User: The target is bacterial 3-hydroxyacyl-[acyl-carrier-protein] dehydratase FabZ.

Target sequence: MNVTEIMQYLPHRYPFLLIDRVLDIDLEGQKITAMKNVTFNEPFFQGHFPGHPIMPGVMIVEAMAQVGGVLGLKLLQHEGHSTDNCLIYFMTVDKTKFRVPVVPGDTLTFKIHMTRRKGAICQLEAQAFVDDEMVCESQLKAMIKVNGDA

Starting minibinder: GWLEGFYRVARVEMPDGSTASVYVRPTSPEVEDPFNASPEQIRAYAKRNGGAPPLELRVAGENLDKSDEWSEAEQRAFLDRLTDAVRRFLNQ

This is the structural model for those sequences.
């Protein structure tokens, strides 16, 4: 799934769309793998930090949330729901750890697992990797409003 | 942090009677500075995009961790209150 296809699921556009590709979607396992190249031209390197560019941790969590959004919408679509007019409310971000700084030239691999789903509520375990080393992890919770909820 | 650059639209009642806040941010470069959009800029953005605009939506409240205990009817009622609050804000 390339960025043009991702834009059919997510409303985010430049510079808010942080996912370059979706690499794999395991609907039965409720897992998704996606990636982002980190380049020096990105707007969040302005002032973060002079002479020492580091991707802000909040931007890594934002990217993981977007990957989780794609997974949630793909699962709903697989279950026969239209994803038109779906609204995703992110509610909590917990147990966030930033293990290794992410710098220009890195490729982030995101792995998101929806570990629990009850009604409209989704619990997500989120991980980000550079060269198979975990650089970030977090837990996310969201509610998804489906148009015409039954 | 996580809510930086978001505009707080309203406080909304949760199923337990406590209050959550709903937050919005534009997701498109159609606004000059979407990380610092004023309420007027957000409303103008919404009007250009047909009243159901692509907004980033977040909710914050002390008892949101108890949301796993809500019934599906309570979840739906809360989602409706959140959505109605956003729509009312956009129509001001």
């Amino acid at each position: 799934m390339n960025v043009t296809e991702i834009m059919q699921y997510l409303p985010h556009r430049y510079p808010f769309l942080l996912i370059d590709r979706v690499l794999d979607i395991d609907l039965e396992g409720q897992k998704i793998t996606a990636m982002k190249n980190v380049t020096f031209n990105e707007p969040f390197f302005q002032g973060h930090f002079p002479g020492h560019p580091i991707m802000p941790g909040v931007m890594i969590v934002e990217a993981m949330a977007q990957v989780g959004g794609v997974l949630g919408l793909k699962l709903l679509q697989h279950e026969g729901h239209s994803t038109d007019n779906c609204l995703i409310y992110f509610m909590t971000v917990d147990k966030t750890k930033f293990r290794v700084p992410v710098v220009p030239g890195d490729t982030l691999t995101f792995k998101i697992h929806m570990t629990r789903r009850k009604g409209a509520i989704c619990q997500l375990e989120a991980q980000a990797f550079v060269d198979d080393e975990m650089v970030c992890e977090s837990q996310l919770k969201a509610m998804i409003k489906v148009n015409g909820d039954a | 942090g996580w809510l930086e650059g978001f505009y707080r639209v309203a406080r909304v009642e949760m199923p337990d009677g406590s209050t959550a806040s709903v937050y919005v941010r534009p997701t498109s470069p159609e606004v000059e500075d979407p990380f610092n959009a004023s309420p007027e800029q957000i409303r103008a953005y919404a009007k250009r995009n047909g009243g159901a605009p692509p907004l980033e939506l977040r909710v914050a409240g002390e008892n949101l961790d108890k949301s796993d205990e809500w019934s599906e009817a309570e979840q739906r009622a809360f989602l409706d209150r959140l959505t109605d609050a956003v729509r009312r804000f956009l129509n001001q």

All structures and outcomes here come from prediction rather than measurement, so real binding may differ.

What does R58F+L82N do to the binder in the first trial?

Advisor: Predicted binding is much weaker. In the starting design, strand residue R58 forms a salt bridge with target E62, and helix residue L82 rests against target Y89. The mutant has no reliable modelled pose, so its contacts are unknown. Removing a complementary charge and making a hydrophobic contact polar could each be costly.

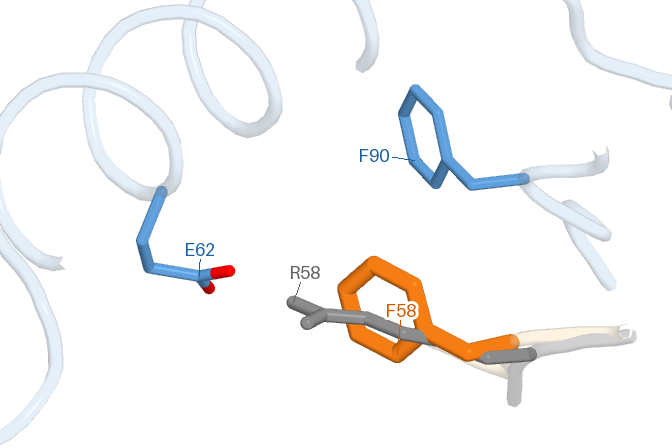
R58F is shown near target E62 and F90, with the old side chain gray, the new one orange and target residues blue. Only one of the repeated predictions is pictured each time, with dashes for its possible hydrogen bonds; the description keeps to bonds found in a majority of the models.

User: How about T27P+L57P+L79W?

Advisor: This is a far poorer predicted binder than the starting design. In the binder's loop, P27 loses threonine's hydrogen bond to the target P11 backbone and its contact with H12. In the strand, P57 keeps a backbone bond to target F90 but leaves L87. The larger W79 adds target L87 and I144 to its helix contacts, while binder R25 loses its salt bridge to target E62. Proline generally suits strands poorly, though no mutation is isolated here.

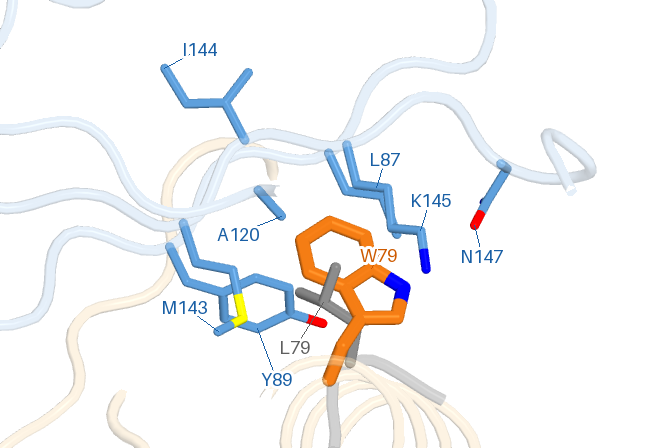
L79W is shown with target L87, Y89, M143, I144 and K145.

User: What happens with P29S+F35Y?

Advisor: The modelled interaction gets stronger, making this the best design so far. Both positions lie in a binder loop. P29 simply leans on target Y14, whereas S29 hydrogen-bonds to its backbone through both main chain and side chain. Serine offers an amide NH and a hydroxyl that proline lacks, which plausibly explains the gain. Y35 lies against target F16 as F35 does.

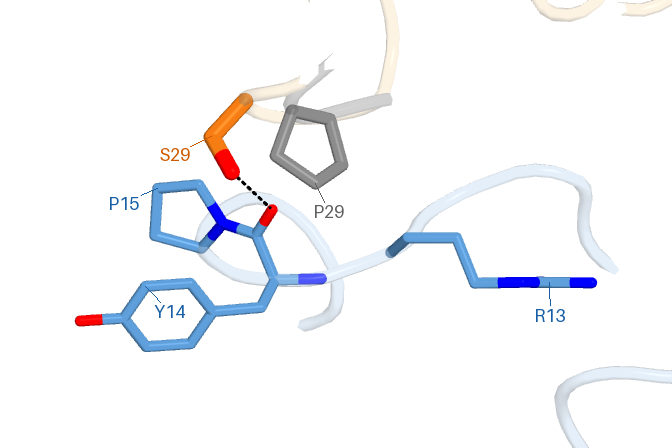
P29S is shown beside target R13, Y14 and P15.

User: And R58H+L64H+D65E on that design?

Advisor: It underperforms in silico. H58 touches target F90 but gives up the salt bridge to E62, probably because histidine is shorter and mostly uncharged. On the second helix, H64 contacts target T92 as well as M91, and position 65 only grazes K141 either way. Binder V22 and V59 also lose contact with target Y89. The missing charge pair is one possible cause among several.

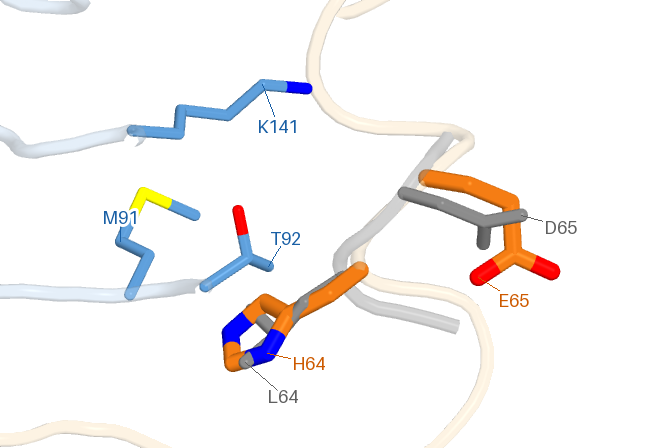
L64H and D65E are shown with target M91, T92 and K141.

User: What does D65E+W70Q give?

Advisor: Predicted binding is weaker than for the best design so far. Loop residue W70 covers target M91 and makes a backbone hydrogen bond to K118, while Q70 merely brushes K118. E65 remains marginal, and binder S67 loses its hydrogen bond to target K141. Glutamine may be too small and polar to replace the indole against methionine.

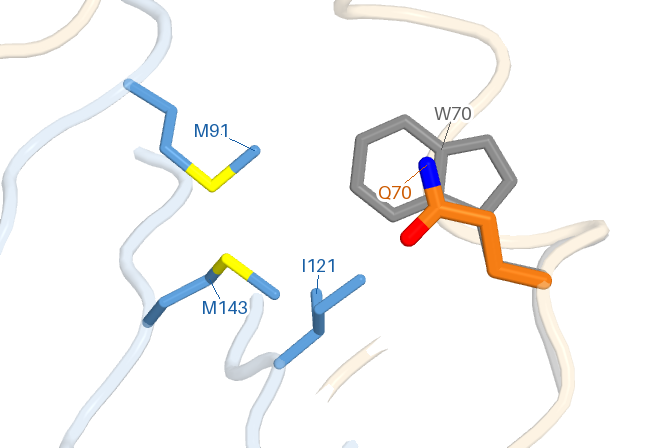
W70Q is shown with target M91, I121 and M143.

User: How does S28A+P34I+E56T fare?

Advisor: The combination is predicted to be deleterious. A28 still touches target R13, and T56 preserves the strand's hydrogen bond to H12. However, I34 contacts target P15 in place of F16, and binder S29 loses its side-chain bond to the Y14 backbone. The binder loop may fit less well as a whole.

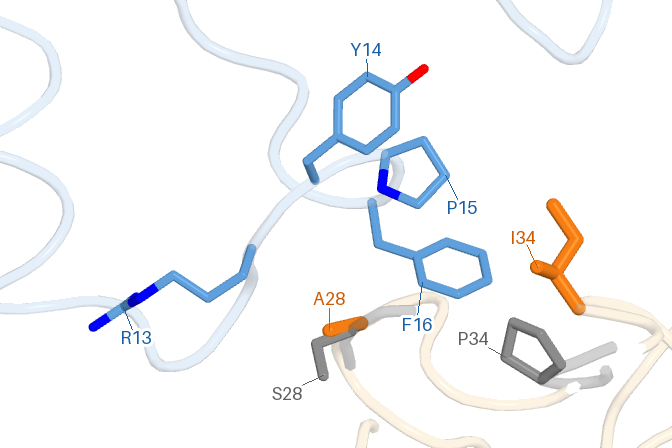
S28A and P34I are shown along target R13, Y14, P15 and F16.

User: What about P53S alone?

Advisor: It outperforms the best design so far in silico and takes its place. Loop residue P53 sits against target L87, whereas S53 touches N85 and hydrogen-bonds to D149 through its backbone and side chain. Binder A52 takes over the L87 contact, and binder R87 bonds to the target G148 backbone. Serine's polar groups seem to suit this acidic target tail, outweighing lost contacts with target K118 and K145.

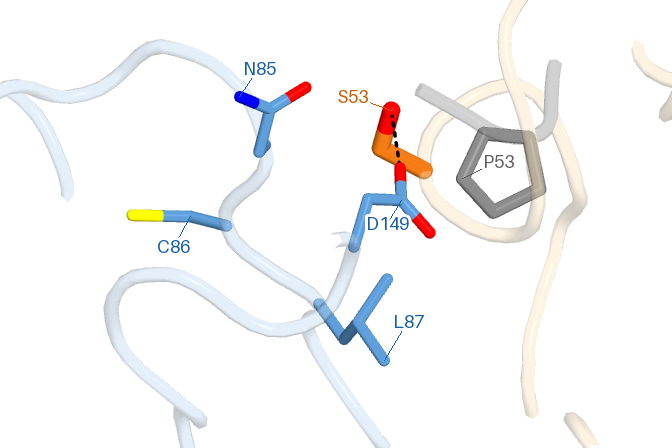
P53S is shown with target N85, C86, L87 and D149.

User: What is the effect of V22T?

Advisor: The modelled interaction gets much weaker. V22, on the binder's second strand, presses against target Y89, but T22 makes no lasting target contact. The pose shifts, separating binder W2 from target V61 and E62, and binder A52 from target L87. Since threonine is about the size of valine, swapping a methyl for a hydroxyl probably disrupts a site that needs to be nonpolar.

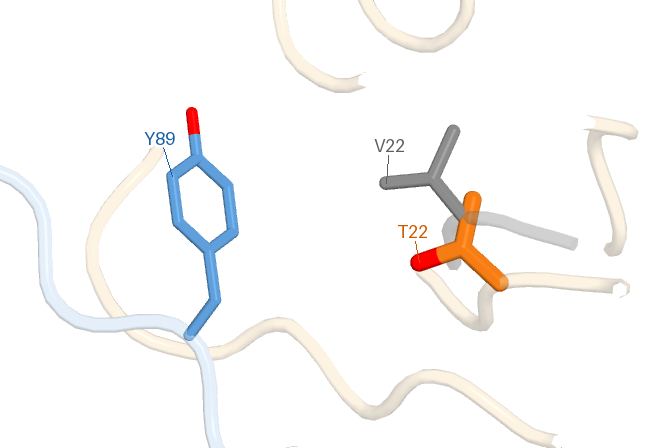
V22T is shown beside target Y89.

User: And D80T?

Advisor: It is predicted to be neutral, so the best design so far keeps D80. That aspartate, on the third helix, forms a salt bridge with target K145, while threonine has no consistent partner. Binder W70 also slips off target M91. The charge pair appears dispensable, perhaps because water competes for both groups.

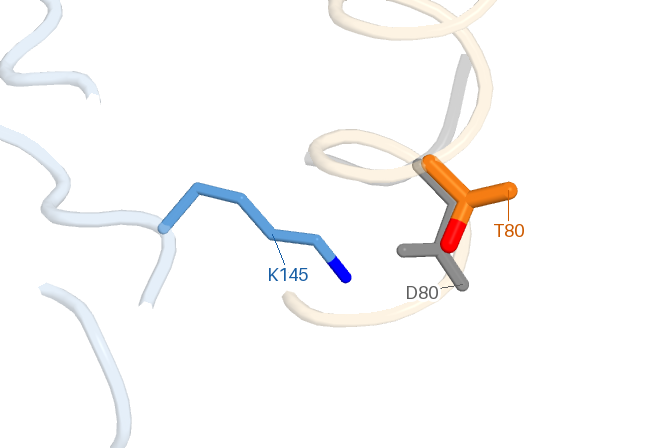
D80T is shown near target K145.

User: What comes of I42L+P54A+E72L?

Advisor: This is a better predicted binder and becomes the best design so far. Position 42, in the first helix, has no stable target contact with either residue. Loop residue P54 skims target P11 and D149, and A54 skims only P11. On the third helix, E72 rests on target G119, while L72 is only loosely near K118 and G119. Binder S53 also leaves target N85. These contacts do not explain the improvement.

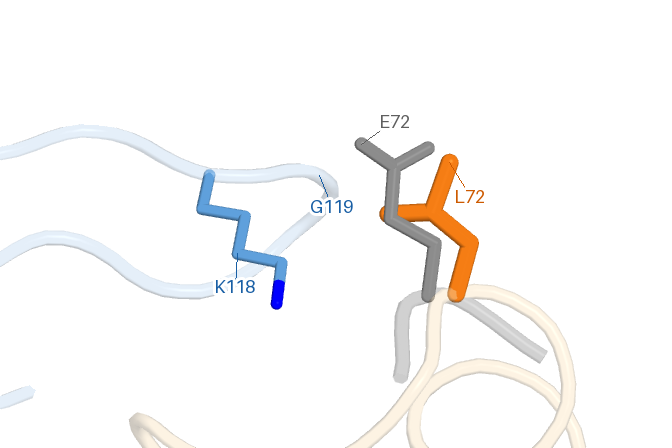
E72L is shown near target K118 and G119.

User: How does W2F+S67A+T83D compare?

Advisor: Predicted binding is weaker. W2, near the binder's N-terminus, spans target V61, E62, F90 and V93. The smaller F2 gains M91 but no longer reaches V61 or E62. In the helices, A67 lacks the hydroxyl that bonds to target K141, and D83 touches K145 instead of hydrogen-bonding to Y89. Each mutation removes contacts, so any could contribute.

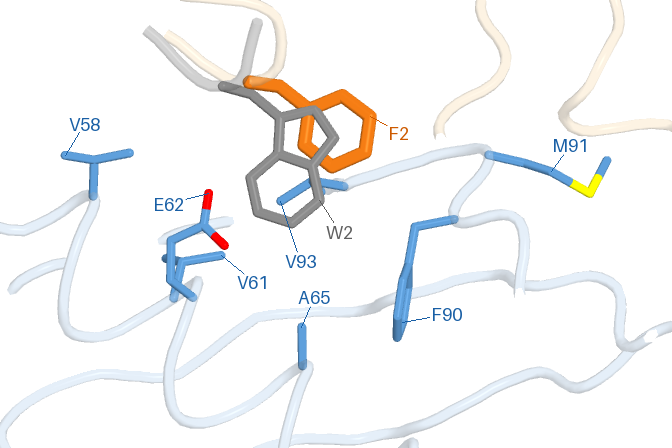
W2F is shown with target V61, E62, F90, M91 and V93.

User: What does D68N do?

Advisor: It performs about the same in silico and is not carried forward. D68, on the second helix, forms salt bridges with target R116 and K141. N68 still lies against R116 and hydrogen-bonds to K141. A similarly shaped polar group seems sufficient here, even with some contacts lost elsewhere.

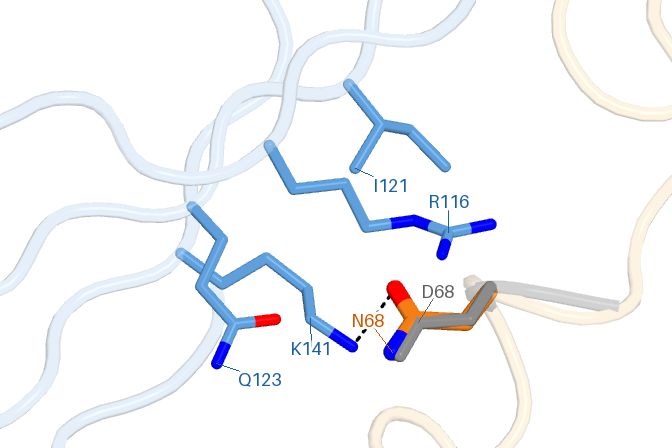
D68N is shown with target R116, I121, Q123 and K141.

User: What about D65E by itself?

Advisor: Predicted binding is essentially unchanged, and D65 stays. In the best design so far, its backbone hydrogen-bonds to target K141, while E65 only just reaches that lysine. This tolerance suggests that the accompanying mutations caused the earlier setbacks involving D65E, particularly W70Q, although the background design differs.

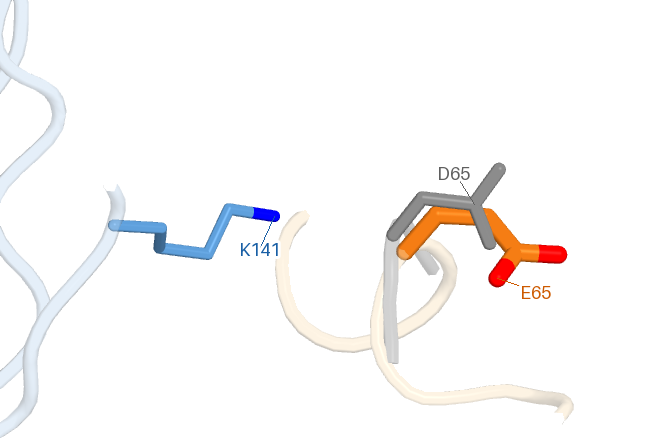
D65E is shown near target K141.

User: How does Y35Q+A54E+L57F turn out?

Advisor: It is a poorer predicted binder. Q35 largely loses the aromatic contact with target F16, and E54 remains peripheral to P11. F57 touches target I88 in addition to L87 and Y89, but loses the backbone hydrogen bond to F90. Binder T83 also loses its backbone bond to target Y89. The bulkier ring may disturb strand pairing, though Y35Q could matter too.

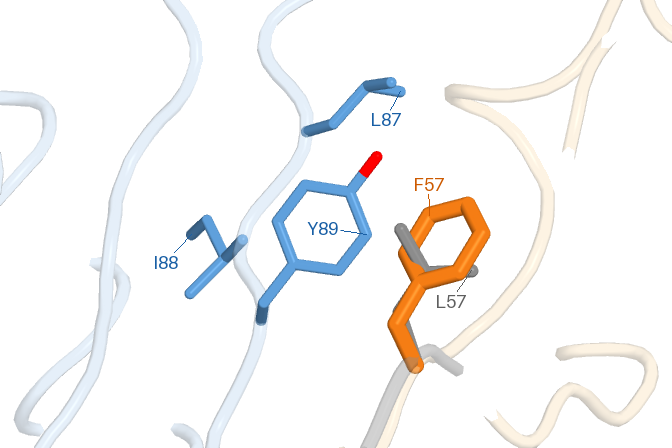
L57F is shown with target L87, I88 and Y89.

User: And Y35F?

Advisor: The reversion is predicted to be neutral, leaving Y35 in place. Either ring sits against target F16, so the hydroxyl seems unimportant. This points to P29S as the likelier source of the gain from P29S+F35Y.

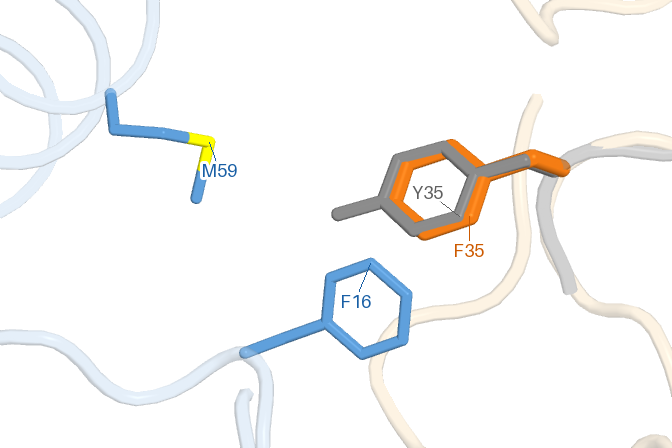
Y35F is shown with target F16 and M59.

User: What happens with P34D+E56Y+R87D?

Advisor: It underperforms by a wide margin in silico. D34 still touches target F16, placing a charge beside a nonpolar ring. E56 hydrogen-bonds to target H12 and sits close to the like-charged E62. Y56 removes that repulsion, contacts H12 and F16, and bonds to E62, but binder R25 loses both its F16 contact and its E62 salt bridge. Tyrosine may crowd it out. On the third helix, D87 also loses arginine's bond to the target G148 backbone, so the cause remains shared or uncertain.

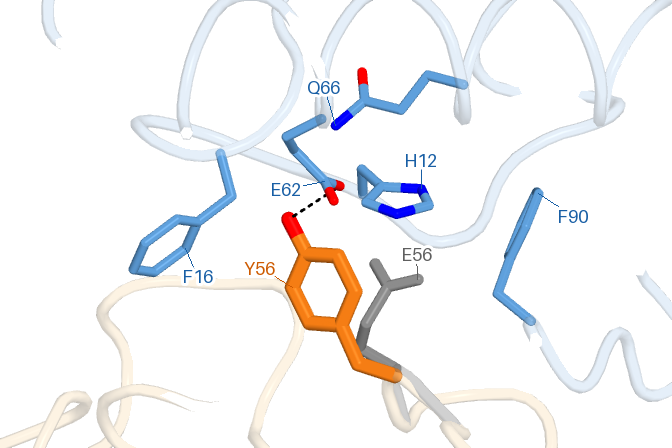
E56Y is shown with target H12, F16, E62, Q66 and F90.

User: Which design is best overall, and what does this target want?

Advisor: The best carries P29S+F35Y+I42L+P53S+P54A+E72L. It is a far better predicted binder than the start, with a confidently modelled interface.

Final sequence: GWLEGFYRVARVEMPDGSTASVYVRPTSSEVEDPYNASPEQLRAYAKRNGGASALELRVAGENLDKSDEWSLAEQRAFLDRLTDAVRRFLNQ

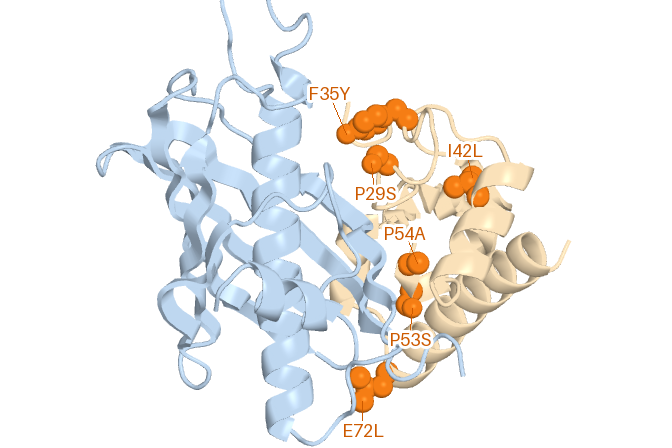
The final complex shows the target in pale blue and the binder in pale orange, with mutated side chains as orange spheres.

The predictions favor a hydrophobic core around target Y89, formed by binder V22, L57, V59, L79 and L82, with L57 and V59 pairing through their backbones with target F90. The case for a nonpolar side chain is clearest at V22. Binder T83 adds hydrogen bonding to target Y89, while Q75 and F78 cover target M143.

Around this core, the predictions favor serines at binder positions 29 and 53, facing the target Y14 backbone and D149. Evidence from combined mutations supports keeping binder R25 and R58 opposite target E62, tryptophans at 2 and 70 over nonpolar patches, and P34 with an aromatic residue at 35 against target F16. The charges at binder 68 and 80 appear individually optional, and 65 accepts either acidic residue.

The predictions argue against adding polarity at binder position 22 and, less directly, against proline or phenylalanine at 57 and larger side chains whose new contacts come at the expense of existing ones.